Engineer: The target is an EthD domain-containing protein: MIKFAYMINRIDGISYDEFVDYHRQRHAPLFTSIPEARQYVRKYAVSHPVPAPGYPVPAFDGMTEIWFDSWEDINNFFSSANYKELVQPDERTFVDHDSVAVMVTEEKVIIS

The starting antibody Fv, numbered sequentially along each chain, is: VH: QVQLVQSGAEVKKPGASVKVSCKASGYNILFLMISWVRQAPGQGLEWMGVIYVMGDTAYAQKLQGRVTMTTDTSTSTAYMELRSLRSDDTAVYYCARLQNYYMDVWGQGTTVTVSS VL: DIQMTQSPSSLSASVGDRVTITCRASEDVSNKFSWYQQKPGKAPKLLIYAASNLHTGVPSRFSGSGSGTDFTLTISSLQPEDFATYYCQQNRRGTTFGQGTKLEIK

Modelled complex:
Amino acid sequence: MIKFAYMINRIDGISYDEFVDYHRQRHAPLFTSIPEARQYVRKYAVSHPVPAPGYPVPAFDGMTEIWFDSWEDINNFFSSANYKELVQPDERTFVDHDSVAVMVTEEKVIIS
Amino acid sequence: QVQLVQSGAEVKKPGASVKVSCKASGYNILFLMISWVRQAPGQGLEWMGVIYVMGDTAYAQKLQGRVTMTTDTSTSTAYMELRSLRSDDTAVYYCARLQNYYMDVWGQGTTVTVSS
Amino acid sequence: DIQMTQSPSSLSASVGDRVTITCRASEDVSNKFSWYQQKPGKAPKLLIYAASNLHTGVPSRFSGSGSGTDFTLTISSLQPEDFATYYCQQNRRGTTFGQGTKLEIK
Repeated sequence: MIKFAYMINRIDGISYDEFVDYHRQRHAPLFTSIPEARQYVRKYAVSHPVPAPGYPVPAFDGMTEIWFDSWEDINNFFSSANYKELVQPDERTFVDHDSVAVMVTEEKVIIS
Repeated sequence: QVQLVQSGAEVKKPGASVKVSCKASGYNILFLMISWVRQAPGQGLEWMGVIYVMGDTAYAQKLQGRVTMTTDTSTSTAYMELRSLRSDDTAVYYCARLQNYYMDVWGQGTTVTVSS
Repeated sequence: DIQMTQSPSSLSASVGDRVTITCRASEDVSNKFSWYQQKPGKAPKLLIYAASNLHTGVPSRFSGSGSGTDFTLTISSLQPEDFATYYCQQNRRGTTFGQGTKLEIK
């Protein structure tokens, strides 16, 4: 199982709280609603920074983690018609694409 | 580290199309953001557009309808196609990795000459 | 589109001089602003990002300052290898470059 990690910042003109609310209440339900999510996605999590006194200001406003069985499934999901036609346009409404960072990992659980 | 290697120089006639390639090494092209910038002889830099992670695009308004930016993940290559070429499209065409708003890795450039 | 206007369009200076180049945006770009160096026949090279941060490997004689609409690139002690054209860029709304500043070494 491999993980797609997607680090994001909000667009200009919305607050952090508006971004978090939209991500959790609007975008995440849309993401899970497409047939390809059921077909390819094994786990899906959204994370947002919390106050961390004494730590640096976060470089990102949020993180999305998506688990897949294979590299082929990642490619098939993100090239699918419903992702491109429904999910990707919705990302434009709240995600600043110019600052996105992506990582694909194999997760080794050390403490469970 | 990411390296970007572009296709060779091209000579085209007005009305033709050109497709410039940009091969990425050290990273999967699907997860790179590639911006395209051109520079006419003796002129400054002109942004043409960008292809974002997972393939979404944005183009400079003056080029809308004439430009298409794509990727091929099997070859780790980004493409910029400019159609209906005119003599003022003569330029060096650069691809660059967009990282956190900025273009931090650049291809070597591709000279495209449009002449009759 | 946000217009980026650089000053001067060209200048000559001697090795060791302090050089400043300015860039004005037609509207507020916050700190979504960068400086590039381009030598003849070469691709541009990122110098400064987020208005004031040195990109990795850039000599400490380069510095950037400003926010909003007015930005400055400074070279504290000019070296022979600094002969180049310098471009500013905004990326708050779309992407636009300044027209360039050609720096000639006397």

Analyst: All structures and binding outcomes here are computed, not measured.

Engineer: Does light G94L reduce the antibody's affinity for the target?

Analyst: Yes, it is predicted to reduce it. Light G94, in CDR-L3, has no steady target contact, yet with leucine the complex cannot be placed reliably. The contacts don't explain this; perhaps the loop needs glycine's flexibility. The starting design remains the baseline.

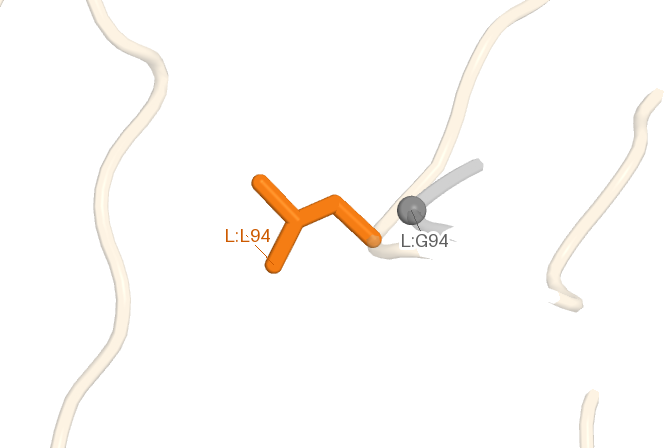
Light G94L has no target residue near enough to draw; close-ups show old side chains in gray, new ones in orange and target residues in blue. In every panel, a dashed line is a polar contact in that particular model; a bond that most other predictions lack is treated as absent in the text.

Engineer: Is binding impaired by heavy L98V+N100G?

Analyst: Yes, predicted binding is impaired. In CDR-H3, heavy L98 rests against target D98, while heavy N100 grazes target D98 and S99. The variant's position on the target is uncertain. A shorter side chain at 98 or a looser backbone at 100 could be responsible, and neither change is kept.

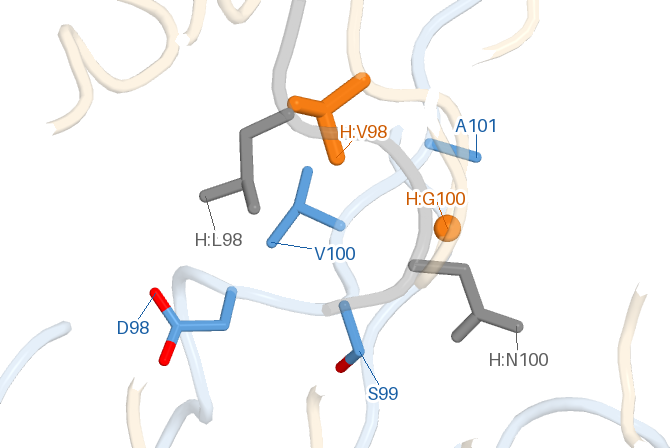
Heavy L98V+N100G is shown with target D98, S99, V100 and A101.

Engineer: Would you keep heavy L30F+N100K or drop it?

Analyst: Keep it; predicted binding improves greatly, making this the baseline. In CDR-H1, heavy L30 only brushes target N75, whereas phenylalanine lies against target F4, W71 and I74, although heavy F31 gives up its own contact with F4. Heavy K100 settles against target S99. A broad ring plausibly suits that aromatic, hydrophobic patch, but this step cannot divide the credit.

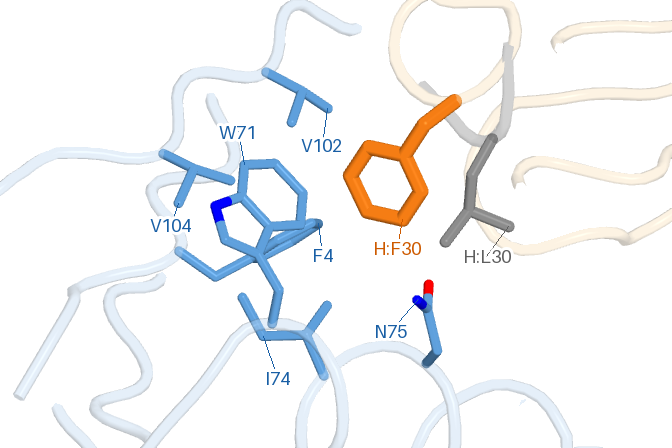
Heavy L30F is shown with target F4, W71, I74 and N75.

Engineer: What consequence does heavy D56S+K100Y have for binding?

Analyst: Binding is predicted to become much weaker, so the baseline stays. Heavy D56, in CDR-H2, forms a salt bridge with target R92 and touches target Q88 and H97. Serine lacks that charge, and tyrosine puts a bulky ring where heavy K100 meets target S99. Either could hurt, and no dependable arrangement emerges to show which.

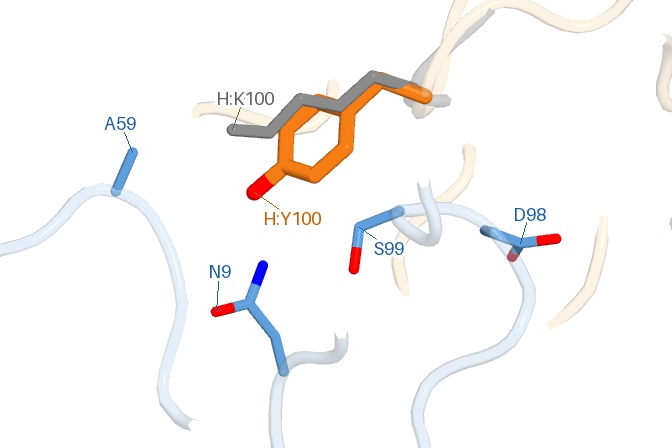
Heavy K100Y, laid onto the earlier design's pose, is shown with target N9, A59, D98 and S99.

Engineer: Is light A51V a neutral change as far as binding goes?

Analyst: Yes, it is about neutral in the predictions. Neither alanine nor valine at this CDR-L2 position contacts the target steadily, so the extra bulk probably has little to act on. The baseline keeps alanine.

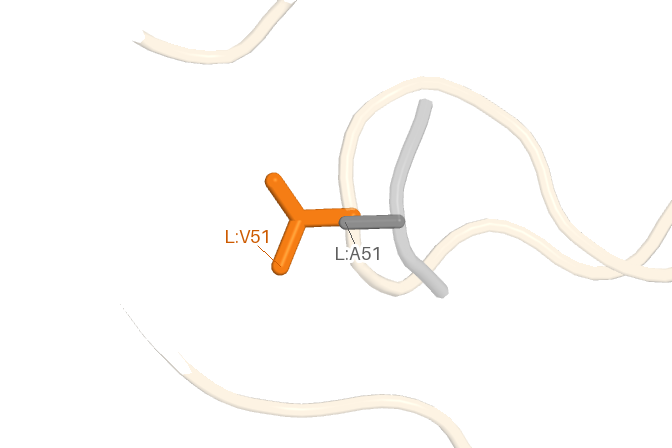
Light A51V is shown, with no target residue within drawing range.

Engineer: Does heavy D56G + light N91T lower affinity?

Analyst: Yes, predicted affinity falls sharply, and both changes are dropped. Glycine removes the side chain that pairs with target R92, while threonine replaces a CDR-L3 asparagine that just reaches target D98. The binding geometry becomes uncertain. Two setbacks now involve heavy D56, which suggests its salt bridge matters, though each includes a second change.

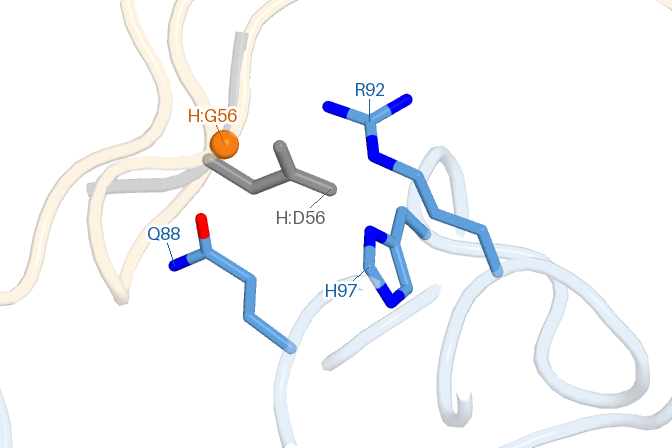
Heavy D56G is shown with target Q88, R92 and H97.

Engineer: Does heavy G55Y impair binding?

Analyst: Yes, severely, according to the prediction. Heavy G55 only skims target Q88, and with tyrosine there is no trustworthy placement. It sits between heavy M54 and D56, both engaged with the target, so a large ring may crowd the site or distort their turn. Glycine stays.

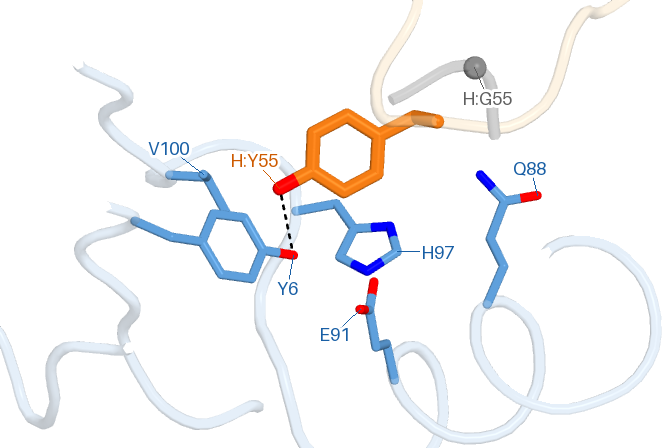
Heavy G55Y is shown with target Y6, Q88, E91, H97 and V100.

Engineer: Is heavy F31G+Y52F one to keep or drop?

Analyst: Drop it; modelled binding suffers badly. Heavy F31 covers target W71, V102 and V104, and heavy Y52 lies along target H97 and D98, hydrogen-bonding to the latter. The changes remove both a hydrophobic ring and the bonding hydroxyl. The resulting complex is poorly defined, and the two losses cannot be separated.

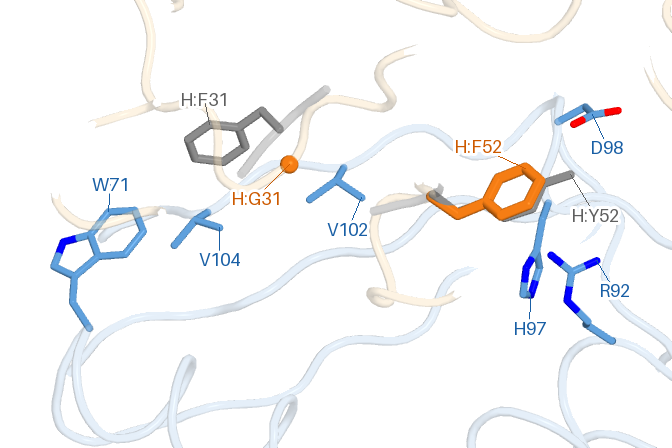
Heavy F31G+Y52F is shown with target W71, H97, D98, V102 and V104.

Engineer: What does heavy L98K do to binding?

Analyst: Binding is predicted to become stronger, and this becomes the baseline. Leucine offers target D98 only a nonpolar surface. Lysine keeps that contact and adds a salt bridge, while light N91 gains a hydrogen bond to the same aspartate. With just one change involved, the likely lesson is that this acidic loop welcomes a positive partner.

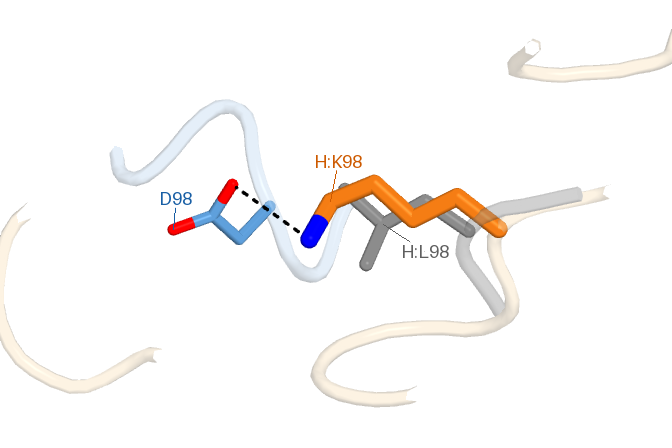
Heavy L98K is shown with target D98.

Engineer: Is heavy F31V+Y101I neutral?

Analyst: No, it is predicted to be highly detrimental, and the baseline stands. Heavy F31 contacts target W71, M103 and V104 in this baseline, but valine reaches only V102. Heavy Y101 hydrogen-bonds to target D96 and leans on D98, while isoleucine loses the bond and scarcely meets D98. Heavy Y52 also loses its hold on target D98. Despite a few new contacts nearby, both the hydrophobic and polar parts of the interface appear weakened.

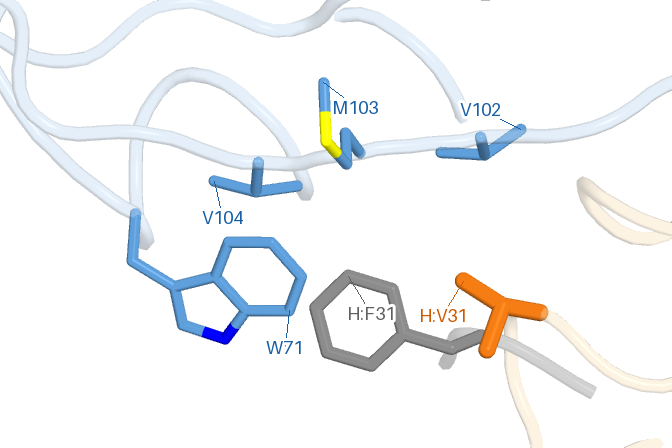
Heavy F31V is shown with target W71, V102, M103 and V104.

Engineer: Does heavy F30I reduce affinity?

Analyst: Yes, computed affinity drops. Phenylalanine spans target F4, W71, I74 and V104, while isoleucine retains only W71. Heavy M54 also loses its contact with target Y6 and its backbone hydrogen bond to Q88. Heavy F31 and V53 pick up contacts, apparently without compensating. Hydrophobicity alone seems insufficient here, so heavy F30 stays.

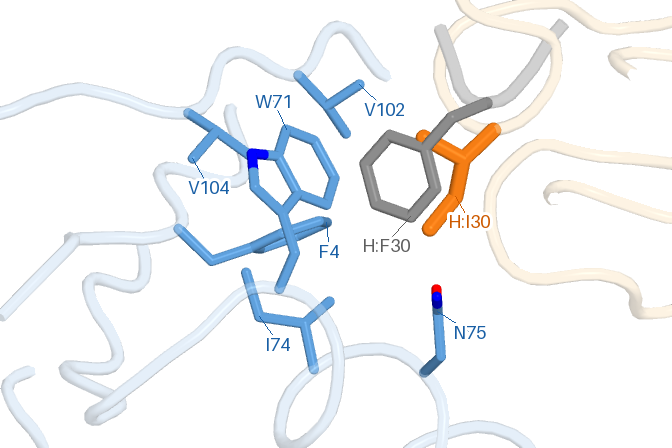
Heavy F30I is shown with target F4, W71, I74 and V104.

Engineer: Is binding impaired by heavy F31Y+K100M?

Analyst: No, predicted binding is roughly preserved. Heavy Y31 still meets target W71, though no longer M103 or V104, and methionine rests on target S99 as lysine does. Unless the effects cancel, heavy 31 tolerates another aromatic ring and heavy 100 needs no charge. The baseline is unchanged.

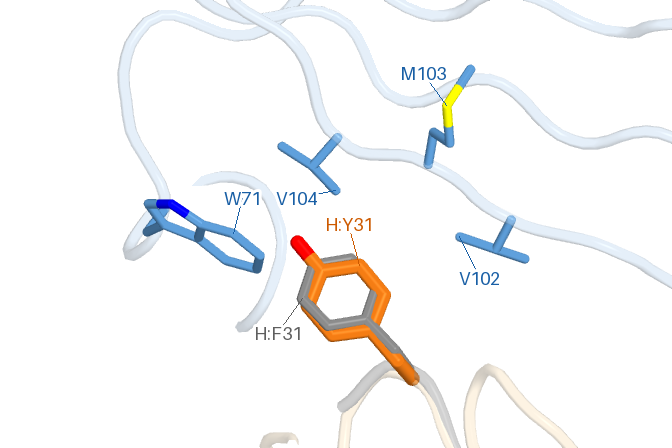
Heavy F31Y is shown with target W71, V102, M103 and V104.

Engineer: Would you keep heavy D56Q+Y101R?

Analyst: Drop it; predicted binding suffers. Glutamine trades the salt bridge with target R92 for hydrogen bonds to R92 and the backbone of target Q88. Arginine replaces tyrosine's hydrogen bond to target D96 with salt bridges to D96 and D98. However, heavy K98 loses its packing against target D98, light N91 its hydrogen bond there, and light K32 its salt bridge with target D12. The new pairings may come at the expense of existing ones, though neither change can be blamed alone.

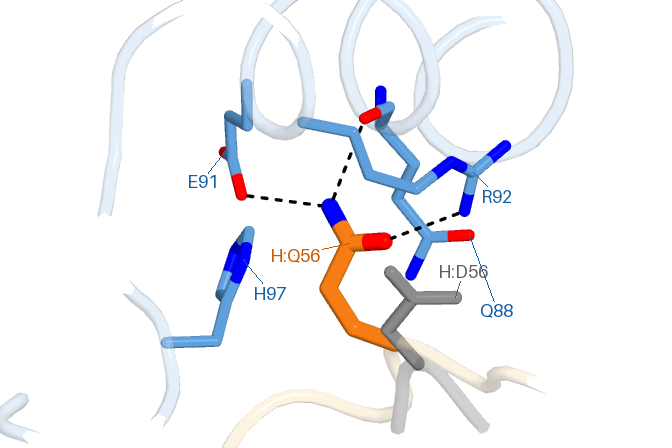
Heavy D56Q is shown with target Q88, E91, R92 and H97.

Engineer: What consequence does heavy F30M have?

Analyst: Binding is expected to become weaker. The ring's close fit against target F4, W71, I74 and V104 gives way to glancing contacts with F4, W71, I74 and N75, although heavy F31 gains target V102. Like isoleucine, methionine probably lacks the broad, flat surface this patch favors. The baseline keeps phenylalanine.

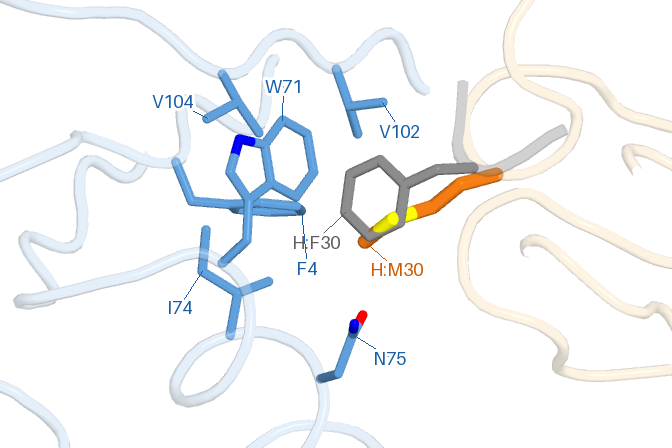
Heavy F30M is shown with target F4, W71, I74, N75 and V104.

Engineer: Is heavy Y52R+M54L a neutral change?

Analyst: No, it is predicted to be beneficial, and it becomes the baseline. Arginine keeps tyrosine's contacts with target H97 and D98, and turns the hydrogen bond to D98 into a salt bridge. Leucine preserves methionine's fit against target F4, Y6 and F78, along with the backbone hydrogen bond to Q88. Heavy F31 gains target V102, and heavy M33 gains target D98. The charge pair is a plausible cause, but leucine may contribute too.

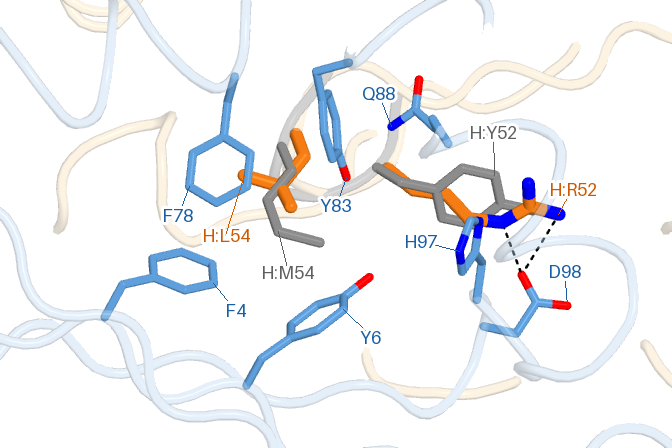
Heavy Y52R+M54L is shown with target F4, Y6, F78, Q88, H97 and D98.

Engineer: Does heavy F31K+L54A reduce affinity?

Analyst: Yes, the predicted loss is large, so both are discarded. Heavy F31 lies on target W71, V102 and V104, whereas lysine merely brushes V102. Alanine retains target F78 and the backbone bond to Q88 but loses F4 and Y6. Heavy F30 gains target V102 and V104, yet the hydrophobic surface is probably left poorly covered.

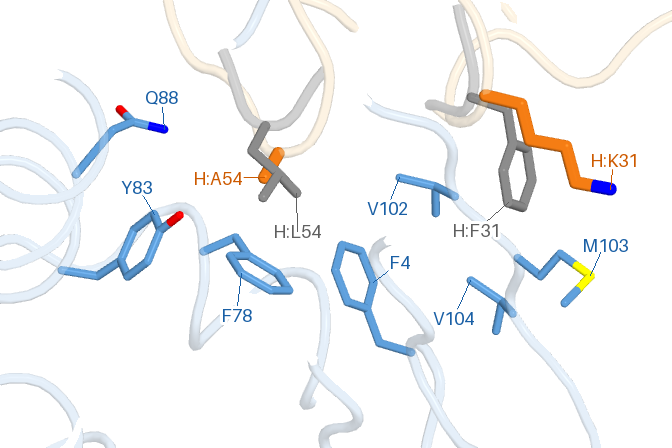
Heavy F31K+L54A is shown with target F4, F78, Q88, V102 and V104.

Engineer: Which design comes out best?

Analyst: The one carrying heavy L30F+Y52R+M54L+L98K+N100K, with the light chain unchanged. It is predicted to bind far better than the start, with a confidently modelled interface.

Its sequence is: VH: QVQLVQSGAEVKKPGASVKVSCKASGYNIFFLMISWVRQAPGQGLEWMGVIRVLGDTAYAQKLQGRVTMTTDTSTSTAYMELRSLRSDDTAVYYCARKQKYYMDVWGQGTTVTVSS VL: DIQMTQSPSSLSASVGDRVTITCRASEDVSNKFSWYQQKPGKAPKLLIYAASNLHTGVPSRFSGSGSGTDFTLTISSLQPEDFATYYCQQNRRGTTFGQGTKLEIK

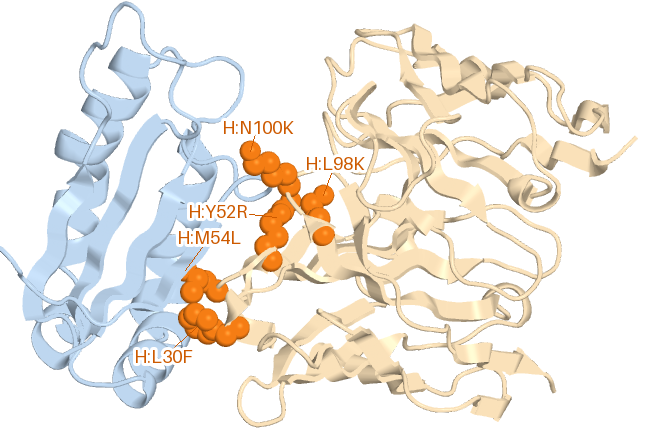
The final complex is shown with the target in pale blue, the antibody in pale orange and side chains differing from the start as orange spheres.

Engineer: What does this target want from a binder?

Analyst: The predictions favor hydrophobic bulk on one patch and matched charges beside it. Target F4, Y6, W71, I74, F78, V102 and V104 are covered by heavy 30, 31, 53 and 54. Phenylalanine beats isoleucine and methionine at heavy 30. Heavy 31 appears to need an aromatic ring, and heavy 54 suits leucine or methionine.

Target D98 is the polar center, paired with heavy K98 and R52 and hydrogen-bonded to light N91. Around it, heavy Y101 bonds to target D96, heavy D56 pairs with target R92, and light K32 and R92 pair with target D12.

The predictions argue against replacing glycine with bulky residues at heavy 55 or light 94. Judging from combined changes, they also disfavor shrinking heavy 31 or 54, removing the charge at heavy 56, and replacing heavy Y101, even with an arginine that forms salt bridges of its own.